Student: The target is an HPr domain-containing protein from Collinsella.

Target sequence: MIKFQHLIEAEEGLHARPVADVAYTLNKCSSDVQITFNGKTASGRDLMEMLGLNANKGDLIDVLIVGGNEEETKEALLKVLP

Starting nanobody: DVQLVESGGGLVQPGGSLRLSCAYSGSVNSNYVVDWYRQAPGKERELVAGILHIPSVNADSTNYADSVKGRFTISRDSAKNTVYLQMNSLKPEDTAVYYCNALFFTRTVRDDYWGQGTQVTVSS

Structure prediction before any mutation:
């Protein structure tokens, strides 16, 4: 399994288009991905759960990647994370 | 094939209001994001507002640039295939060409479209 933190830099935060891009990307990947912020956890494939994190520009989110091709999933995810 | 048509731009005095429309063609049952961007002369294009709509649960999520919060409101009328940007308390610095950008997506499909832009000028 792979764990890392990501600082949200995008003006939009983890909302709208970034959420769409993350979900679309992860639906093409073999790994399960969880994003945690402020004690809330969301599946990276679930639009509503990710929106519910209320993660914004400047927030530090925790990412957990489990199963499948974990390194490939991380590379793909880093291209679309806000 | 989807076309986006912006309308509602024009010349307005400071403190005035305008409502921009972004009309998209075709029948769309997918999730979508519609963003409004603007670009003033000599500046980079910047995000103004966005709306994500998820039809399966009839949910919306909106976001705004800090410079327009409290003054601009993004909304949708999916029955009319239109997203609106209501712009109140306009300032000269809001002068720009405003562009609509729409992303239609499912788990496996991603279609991204841009409108041609509509001019907004805020001047005495």
């Amino acid at each position: 399994m792979i764990k890392f933190q990501h600082l949200i830099e995008a003006e939009e935060g983890l909302h709208a288009r970034p959420v769409a891009d993350v979900a679309y990307t992860l639906n093409k990947c073999s790994s399960d991905v969880q994003i945690t912020f402020n004690g809330k956890t969301a599946s990276g494939r679930d639009l509503m759960e990710m929106l519910g994190l209320n993660a914004n520009k400047g927030d530090l989110i925790d990412v957990l990647i489990v199963g499948g091709n974990e390194e490939e999933t991380k590379e793909a995810l880093l291209k679309v994370l806000p | 094939d989807v076309q986006l048509v912006e309308s509602g731009g024009g010349l307005v005095q400071p403190g005035g209001s305008l409502r921009l429309s972004c009309a998209y063609s075709g029948s769309v049952n997918s999730n979508y994001v519609v963003d409004w961007y603007r670009q003033a002369p000599g500046k980079e294009r910047e995000l103004v507002a966005g709306i994500l709509h998820i039809p399966s649960v009839n949910a919306d999520s909106t976001n705004y640039a800090d410079s327009v919060k409290g003054r601009f409101t993004i909304s949708r009328d999916s029955a009319k295939n239109t997203v609106y940007l209501q712009m109140n308390s306009l300032k000269p610095e809001d002068t720009a060409v405003y562009y609509c950008n729409a992303l239609f997506f499912t788990r496996t499909v991603r279609d991204d479209y841009w409108g041609q832009g509509t001019q907004v000028t805020v001047s005495s």

Tutor: All structures and mutation effects here come from computation, not from experiment.

Student: Numbering each chain sequentially, what does V33D do in the binder's CDR1?

Tutor: Val33 rests against the target's Ala16 and Arg17. The mutation brings a large predicted loss, and the variant cannot be placed reliably on the target. Aspartate might seem a natural partner for arginine, but burying a charge beside Ala16 probably costs more than that pairing returns.

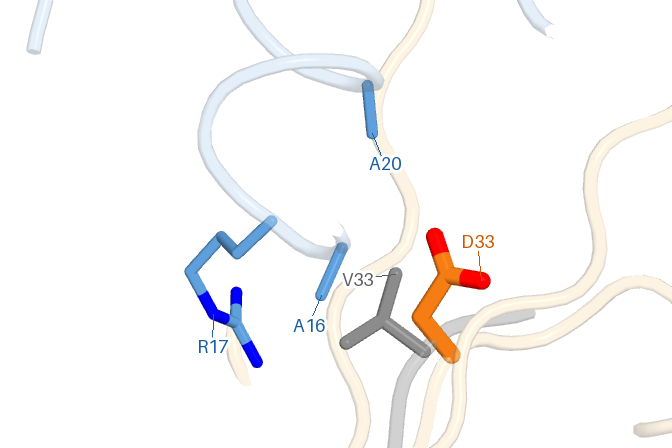
V33D laid onto the earlier design's pose, with the old side chain gray, the new one orange, and target residues Ala16, Arg17 and Ala20 blue. Here and below, any dashes link polar atoms that lie close in one sampled model; only those that persist from model to model count as bonds in the text.

Student: What about F105R in CDR3?

Tutor: Phe105 packs against the target's Ala20 and Leu47. Predicted affinity is far lower with arginine, and no dependable binding geometry emerges. Those nonpolar partners presumably suit an aromatic ring, while offering nothing to compensate a charge for losing its surrounding water.

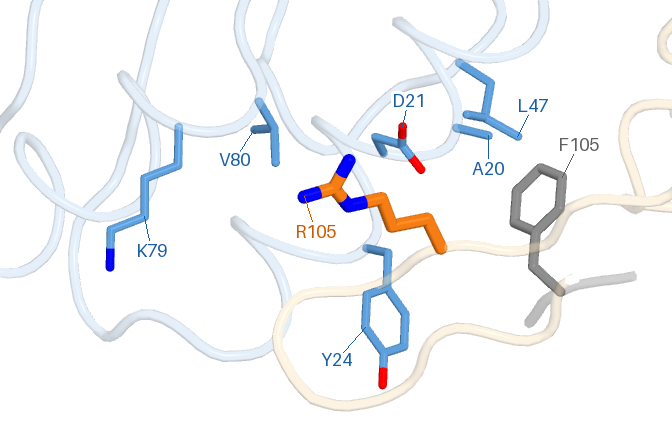
F105R overlaid on the earlier pose, with target residues including Ala20, Asp21, Tyr24 and Leu47.

Student: How does V33Y fare?

Tutor: It replaces the same valine beside the target's Ala16 and Arg17, and is computed to be unfavorable, though less severely than aspartate. The complex is again uncertain. Together, the two mutations suggest that this position prefers a compact, nonpolar side chain.

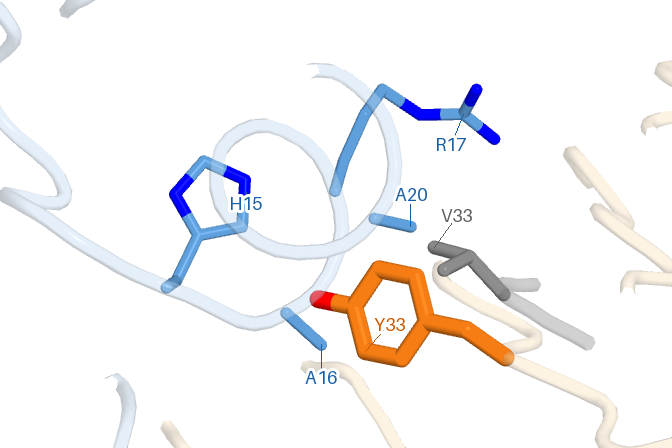
V33Y beside target residues His15, Ala16, Arg17 and Ala20.

Student: And L52Y in CDR2?

Tutor: Leu52 touches the target's Ala16 and Leu51. This variant is predicted to bind much more weakly, so the starting design remains the incumbent, our best so far. There is no trustworthy structure to inspect, but tyrosine may be too long and rigid for the space.

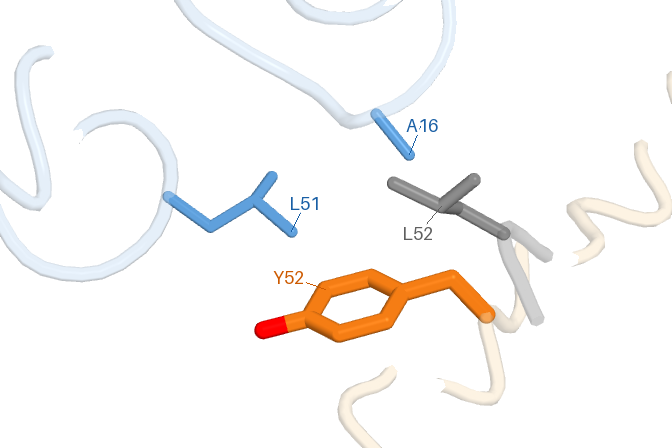
L52Y with target residues Ala16 and Leu51.

Student: What happens with R107N in CDR3?

Tutor: Arg107 lies against the target's Asn27. Predicted affinity is essentially unchanged, and the incumbent keeps arginine. Asparagine retains the contact and adds a hydrogen bond to Asn27, while the binder's Asp35 is no longer close to the target's like-charged Glu12. A new hydrogen bond may yield little when it merely replaces bonds to water.

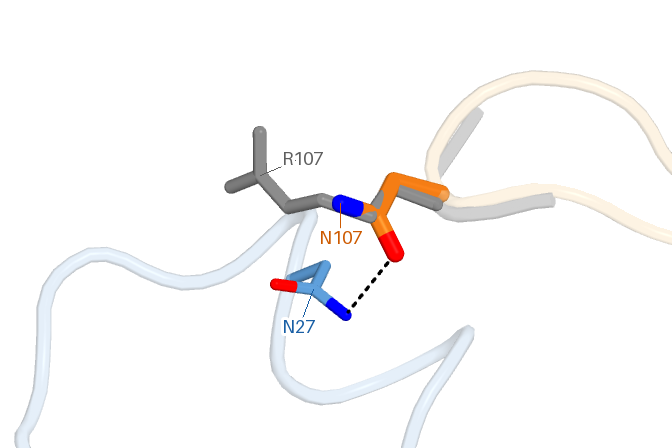
R107N next to target residue Asn27.

Student: What does R110H do in the same loop?

Tutor: Arg110 forms a salt bridge with the target's Asp21 and leans on Tyr24, but also sits near the target's positive Arg17. Histidine is superior by the score, and this variant becomes the incumbent. His110 hydrogen-bonds to Asp21 and keeps the Tyr24 contact. A mostly neutral ring plausibly serves both partners without repelling Arg17. The binder's Asp35 also loses its proximity to the target's Glu12, although that accompanies R107N too, without benefit.

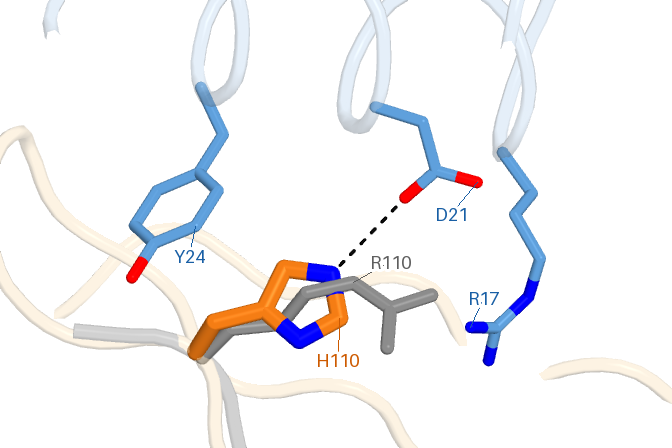
R110H among target residues Arg17, Asp21 and Tyr24.

Student: With His110 in place, what about L52I?

Tutor: The leucine being replaced sits against the target's Ala16 and Leu51. Predicted affinity is higher, so Ile52 joins the incumbent. It touches the same partners. Elsewhere, the binder's framework Asn63 now meets the target's His15, and the binder's Asp35 is back near Glu12. Branching closer to the backbone may improve the fit and subtly shift how the nanobody sits.

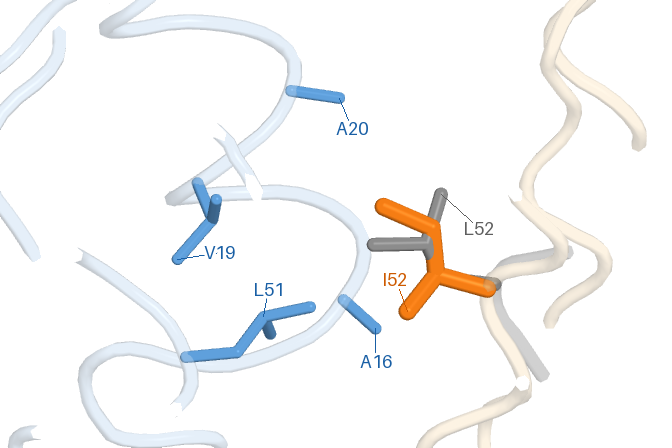
L52I with target residues Ala16, Val19, Ala20 and Leu51.

Student: And D35E in CDR1?

Tutor: In the incumbent, Asp35 lies near the target's negative Glu12 and lacks the salt bridge to Arg17 seen in the starting design. The mutation is computed to be favorable and is carried forward. Glu35 remains near Glu12 but now packs against Arg17. Its extra methylene probably supplies the reach, giving a benefit even though the like charges stay close.

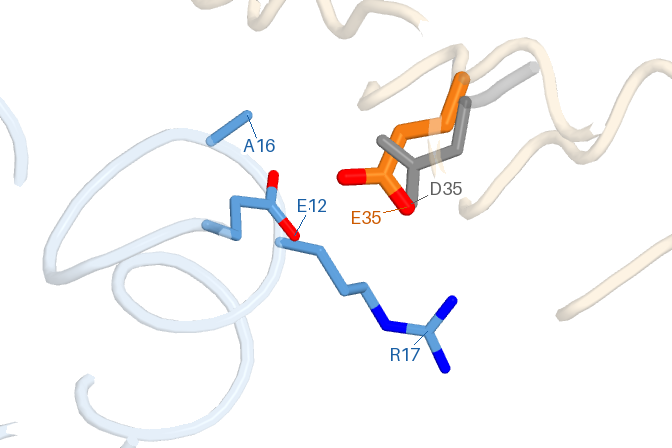
D35E beside target residues Glu12, Ala16 and Arg17.

Student: What comes of N31V, also in CDR1?

Tutor: Asn31 only grazes the target's Leu47. Valine is far inferior by the score, and its complex cannot be modelled with confidence. So slight a contact does not explain this. Asparagine may support a loop shape that valine, with its more restricted backbone, adopts poorly.

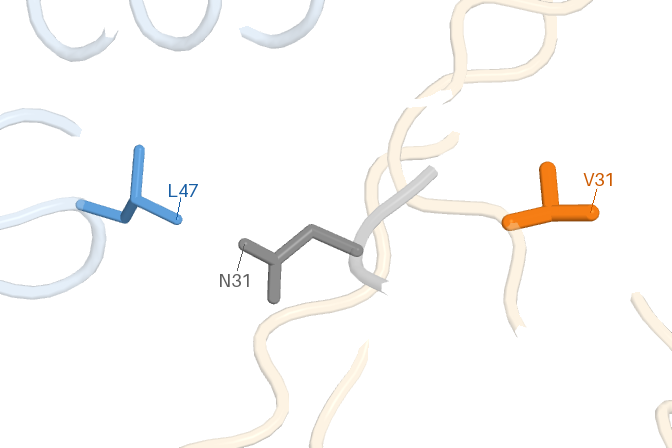
N31V superimposed on the earlier pose, near target residue Leu47.

Student: How about E35F?

Tutor: Glu35 contacts the target's Arg17 and sits close to Glu12. The predicted loss is large, with no reliable placement of the binder. Phenylalanine removes the like charge, but its ring may crowd the site, and it gives up any attraction between an acidic side chain and Arg17.

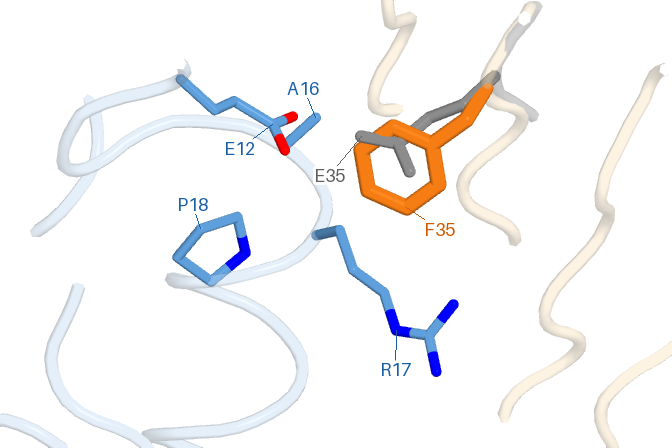
E35F laid onto the earlier pose, with target residues Glu12, Ala16, Arg17 and Pro18.

Student: What does G50R do in CDR2?

Tutor: Gly50 makes marginal contact with the target's Ala16. Arginine is computed to be strongly unfavorable, leaving the binding arrangement unresolved. Glycine may matter for the room it leaves: a long, positive side chain could collide with the target and repel its Arg17.

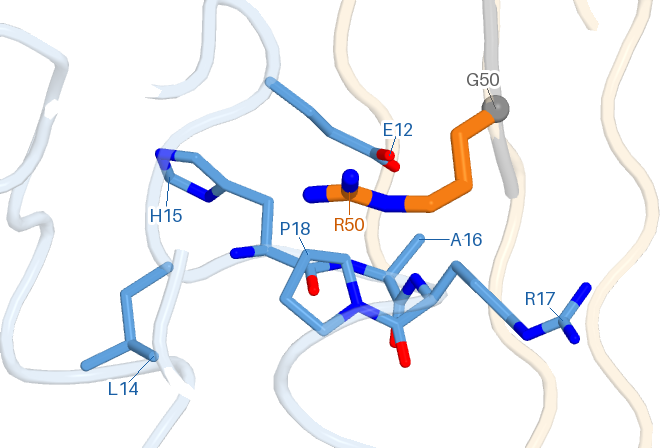
G50R overlaid on the earlier pose, with target residues including Glu12, His15, Ala16 and Arg17.

Student: And L103F in CDR3?

Tutor: Leu103 lies against the target's Arg17. With phenylalanine, predicted affinity is much lower, and the new contacts are uncertain. Aromatic rings can stack on arginine, but that needs space and a suitable angle, and the smaller leucine seems to fit better here.

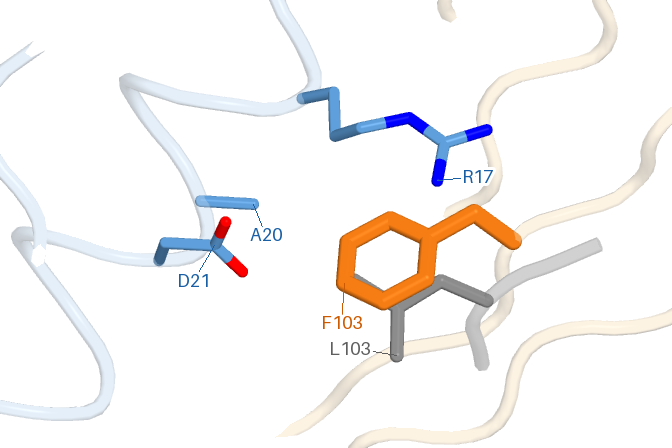
L103F near target residues Arg17, Ala20 and Asp21.

Student: What about T106F, further along that loop?

Tutor: Thr106 just brushes the target's Tyr24. The variant is predicted to bind far more weakly and yields no convincing complex. One could imagine the two rings pairing, but nothing here supports it, and the original contact is too faint to explain the loss.

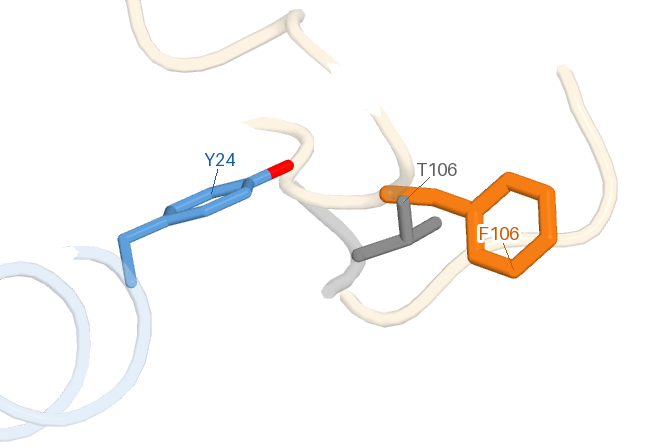
T106F beside target residue Tyr24.

Student: And T106V at the same position?

Tutor: This swaps the hydroxyl of that threonine, at the edge of the target's Tyr24, for a methyl group. It is also far inferior by the score, with no well-defined pose. Valine is nearly threonine's size, so bulk alone cannot account for both results. Both mutations remove the hydroxyl, which may help hold CDR3 in shape.

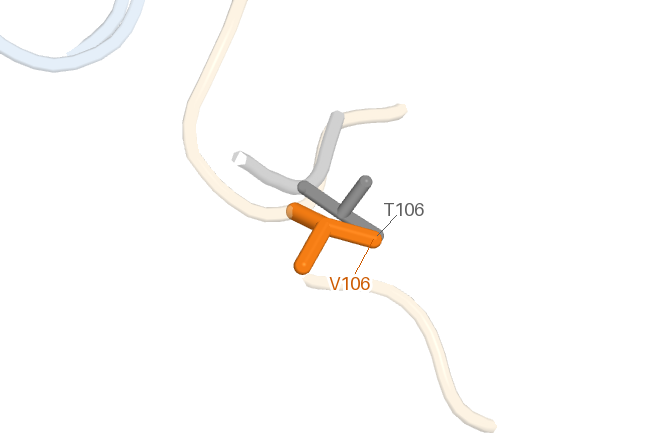
T106V laid onto the earlier pose, with no target residue close enough to be drawn.

Student: How does R107T compare with the incumbent?

Tutor: Arg107 still rests on the target's Asn27. The two designs are about level by the score, so arginine stays. Threonine touches Asn27 as well. Since arginine, asparagine and threonine perform similarly, neither length nor positive charge appears important here.

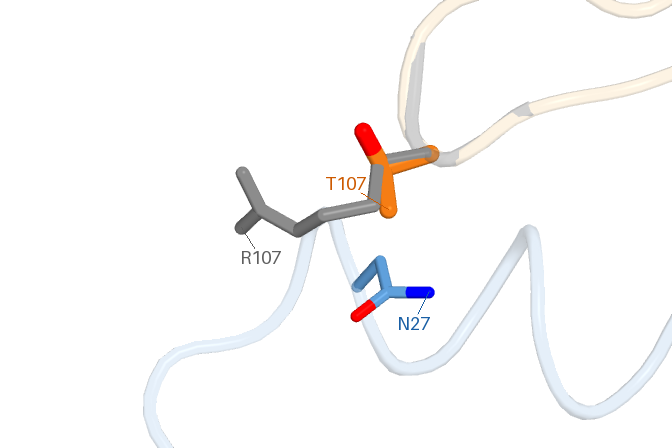
R107T next to target residue Asn27.

Student: What happens with H110Q?

Tutor: His110 hydrogen-bonds to the target's Asp21 and contacts Tyr24. Glutamine brings a large predicted loss, and its placement is doubtful. It is neutral and can donate hydrogen bonds, so shedding arginine's charge is evidently not enough. The flat ring of histidine may meet both partners in a geometry that glutamine cannot hold.

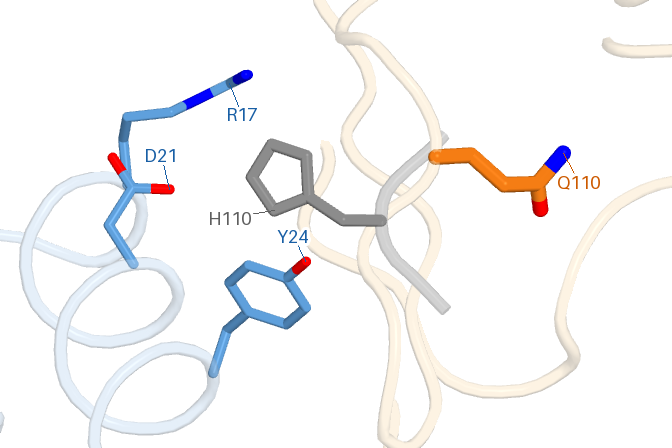
H110Q among target residues Arg17, Asp21 and Tyr24.

Student: And I52L?

Tutor: Ile52 packs against the target's Ala16 and Leu51, and this mutation restores the starting residue. Predicted affinity is lower, so isoleucine stays. Leucine touches the same partners, which points to shape as the likely difference. The preference for isoleucine thus holds with either aspartate or glutamate at binder position 35.

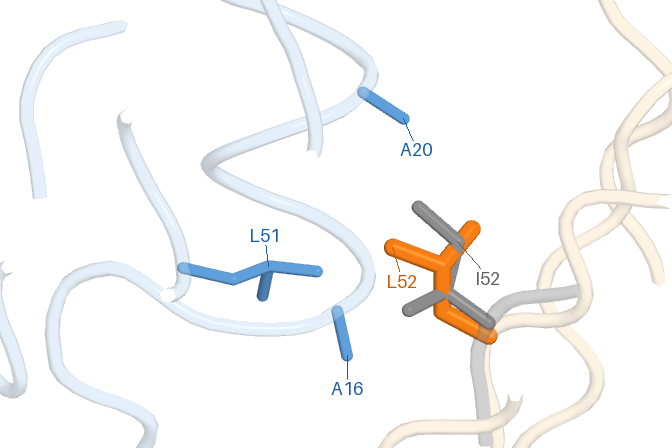
I52L with target residues Ala16, Ala20 and Leu51.

Student: Which design is best overall?

Tutor: The one carrying R110H, L52I and D35E. It is far superior to the starting nanobody by the score, and its interface is predicted with confidence.

Its sequence: DVQLVESGGGLVQPGGSLRLSCAYSGSVNSNYVVEWYRQAPGKERELVAGIIHIPSVNADSTNYADSVKGRFTISRDSAKNTVYLQMNSLKPEDTAVYYCNALFFTRTVHDDYWGQGTQVTVSS

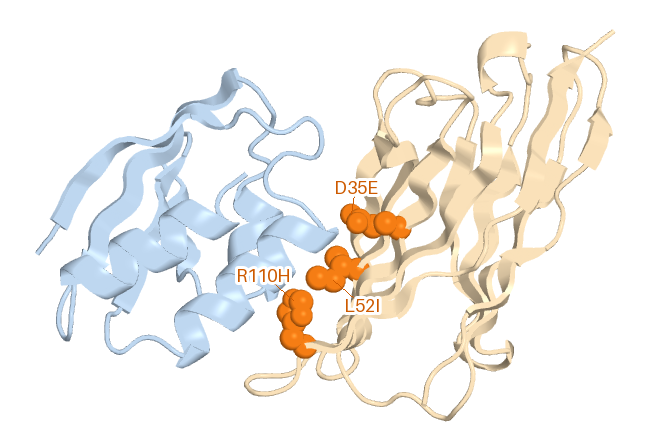
The whole final complex, with the target pale blue, the binder pale orange, and the side chains that differ from the start as orange spheres.

Student: So what does this target want from a binder?

Tutor: The predictions favor closely fitted nonpolar side chains against the target's helical Ala16, Ala20, Leu47 and Leu51. On the binder, that means compact Val33, branched Ile52 and aromatic Phe105. The binder's Ile54, Val57 and Ala59 cover the target's Met48, though no variant tests them.

The target's Arg17 is a hub, met by the binder's Val33, Glu35 and Leu103, with a hydrogen bond from Asn101 and a salt bridge from Asp112. Glutamate is the preferred residue of those tried at binder position 35, as is histidine at 110, where it engages the target's Asp21 and Tyr24. Binder position 107 accepts several polar side chains.

The predictions disfavor aspartate at binder position 33, arginine at 50 or 105, and aromatic bulk at 33, 35, 52 or 103. They also favor keeping Asn31, Gly50 and Thr106, however little those touch the target. Here the predicted gains come from modest adjustments of length, branching and charge at positions already in the interface.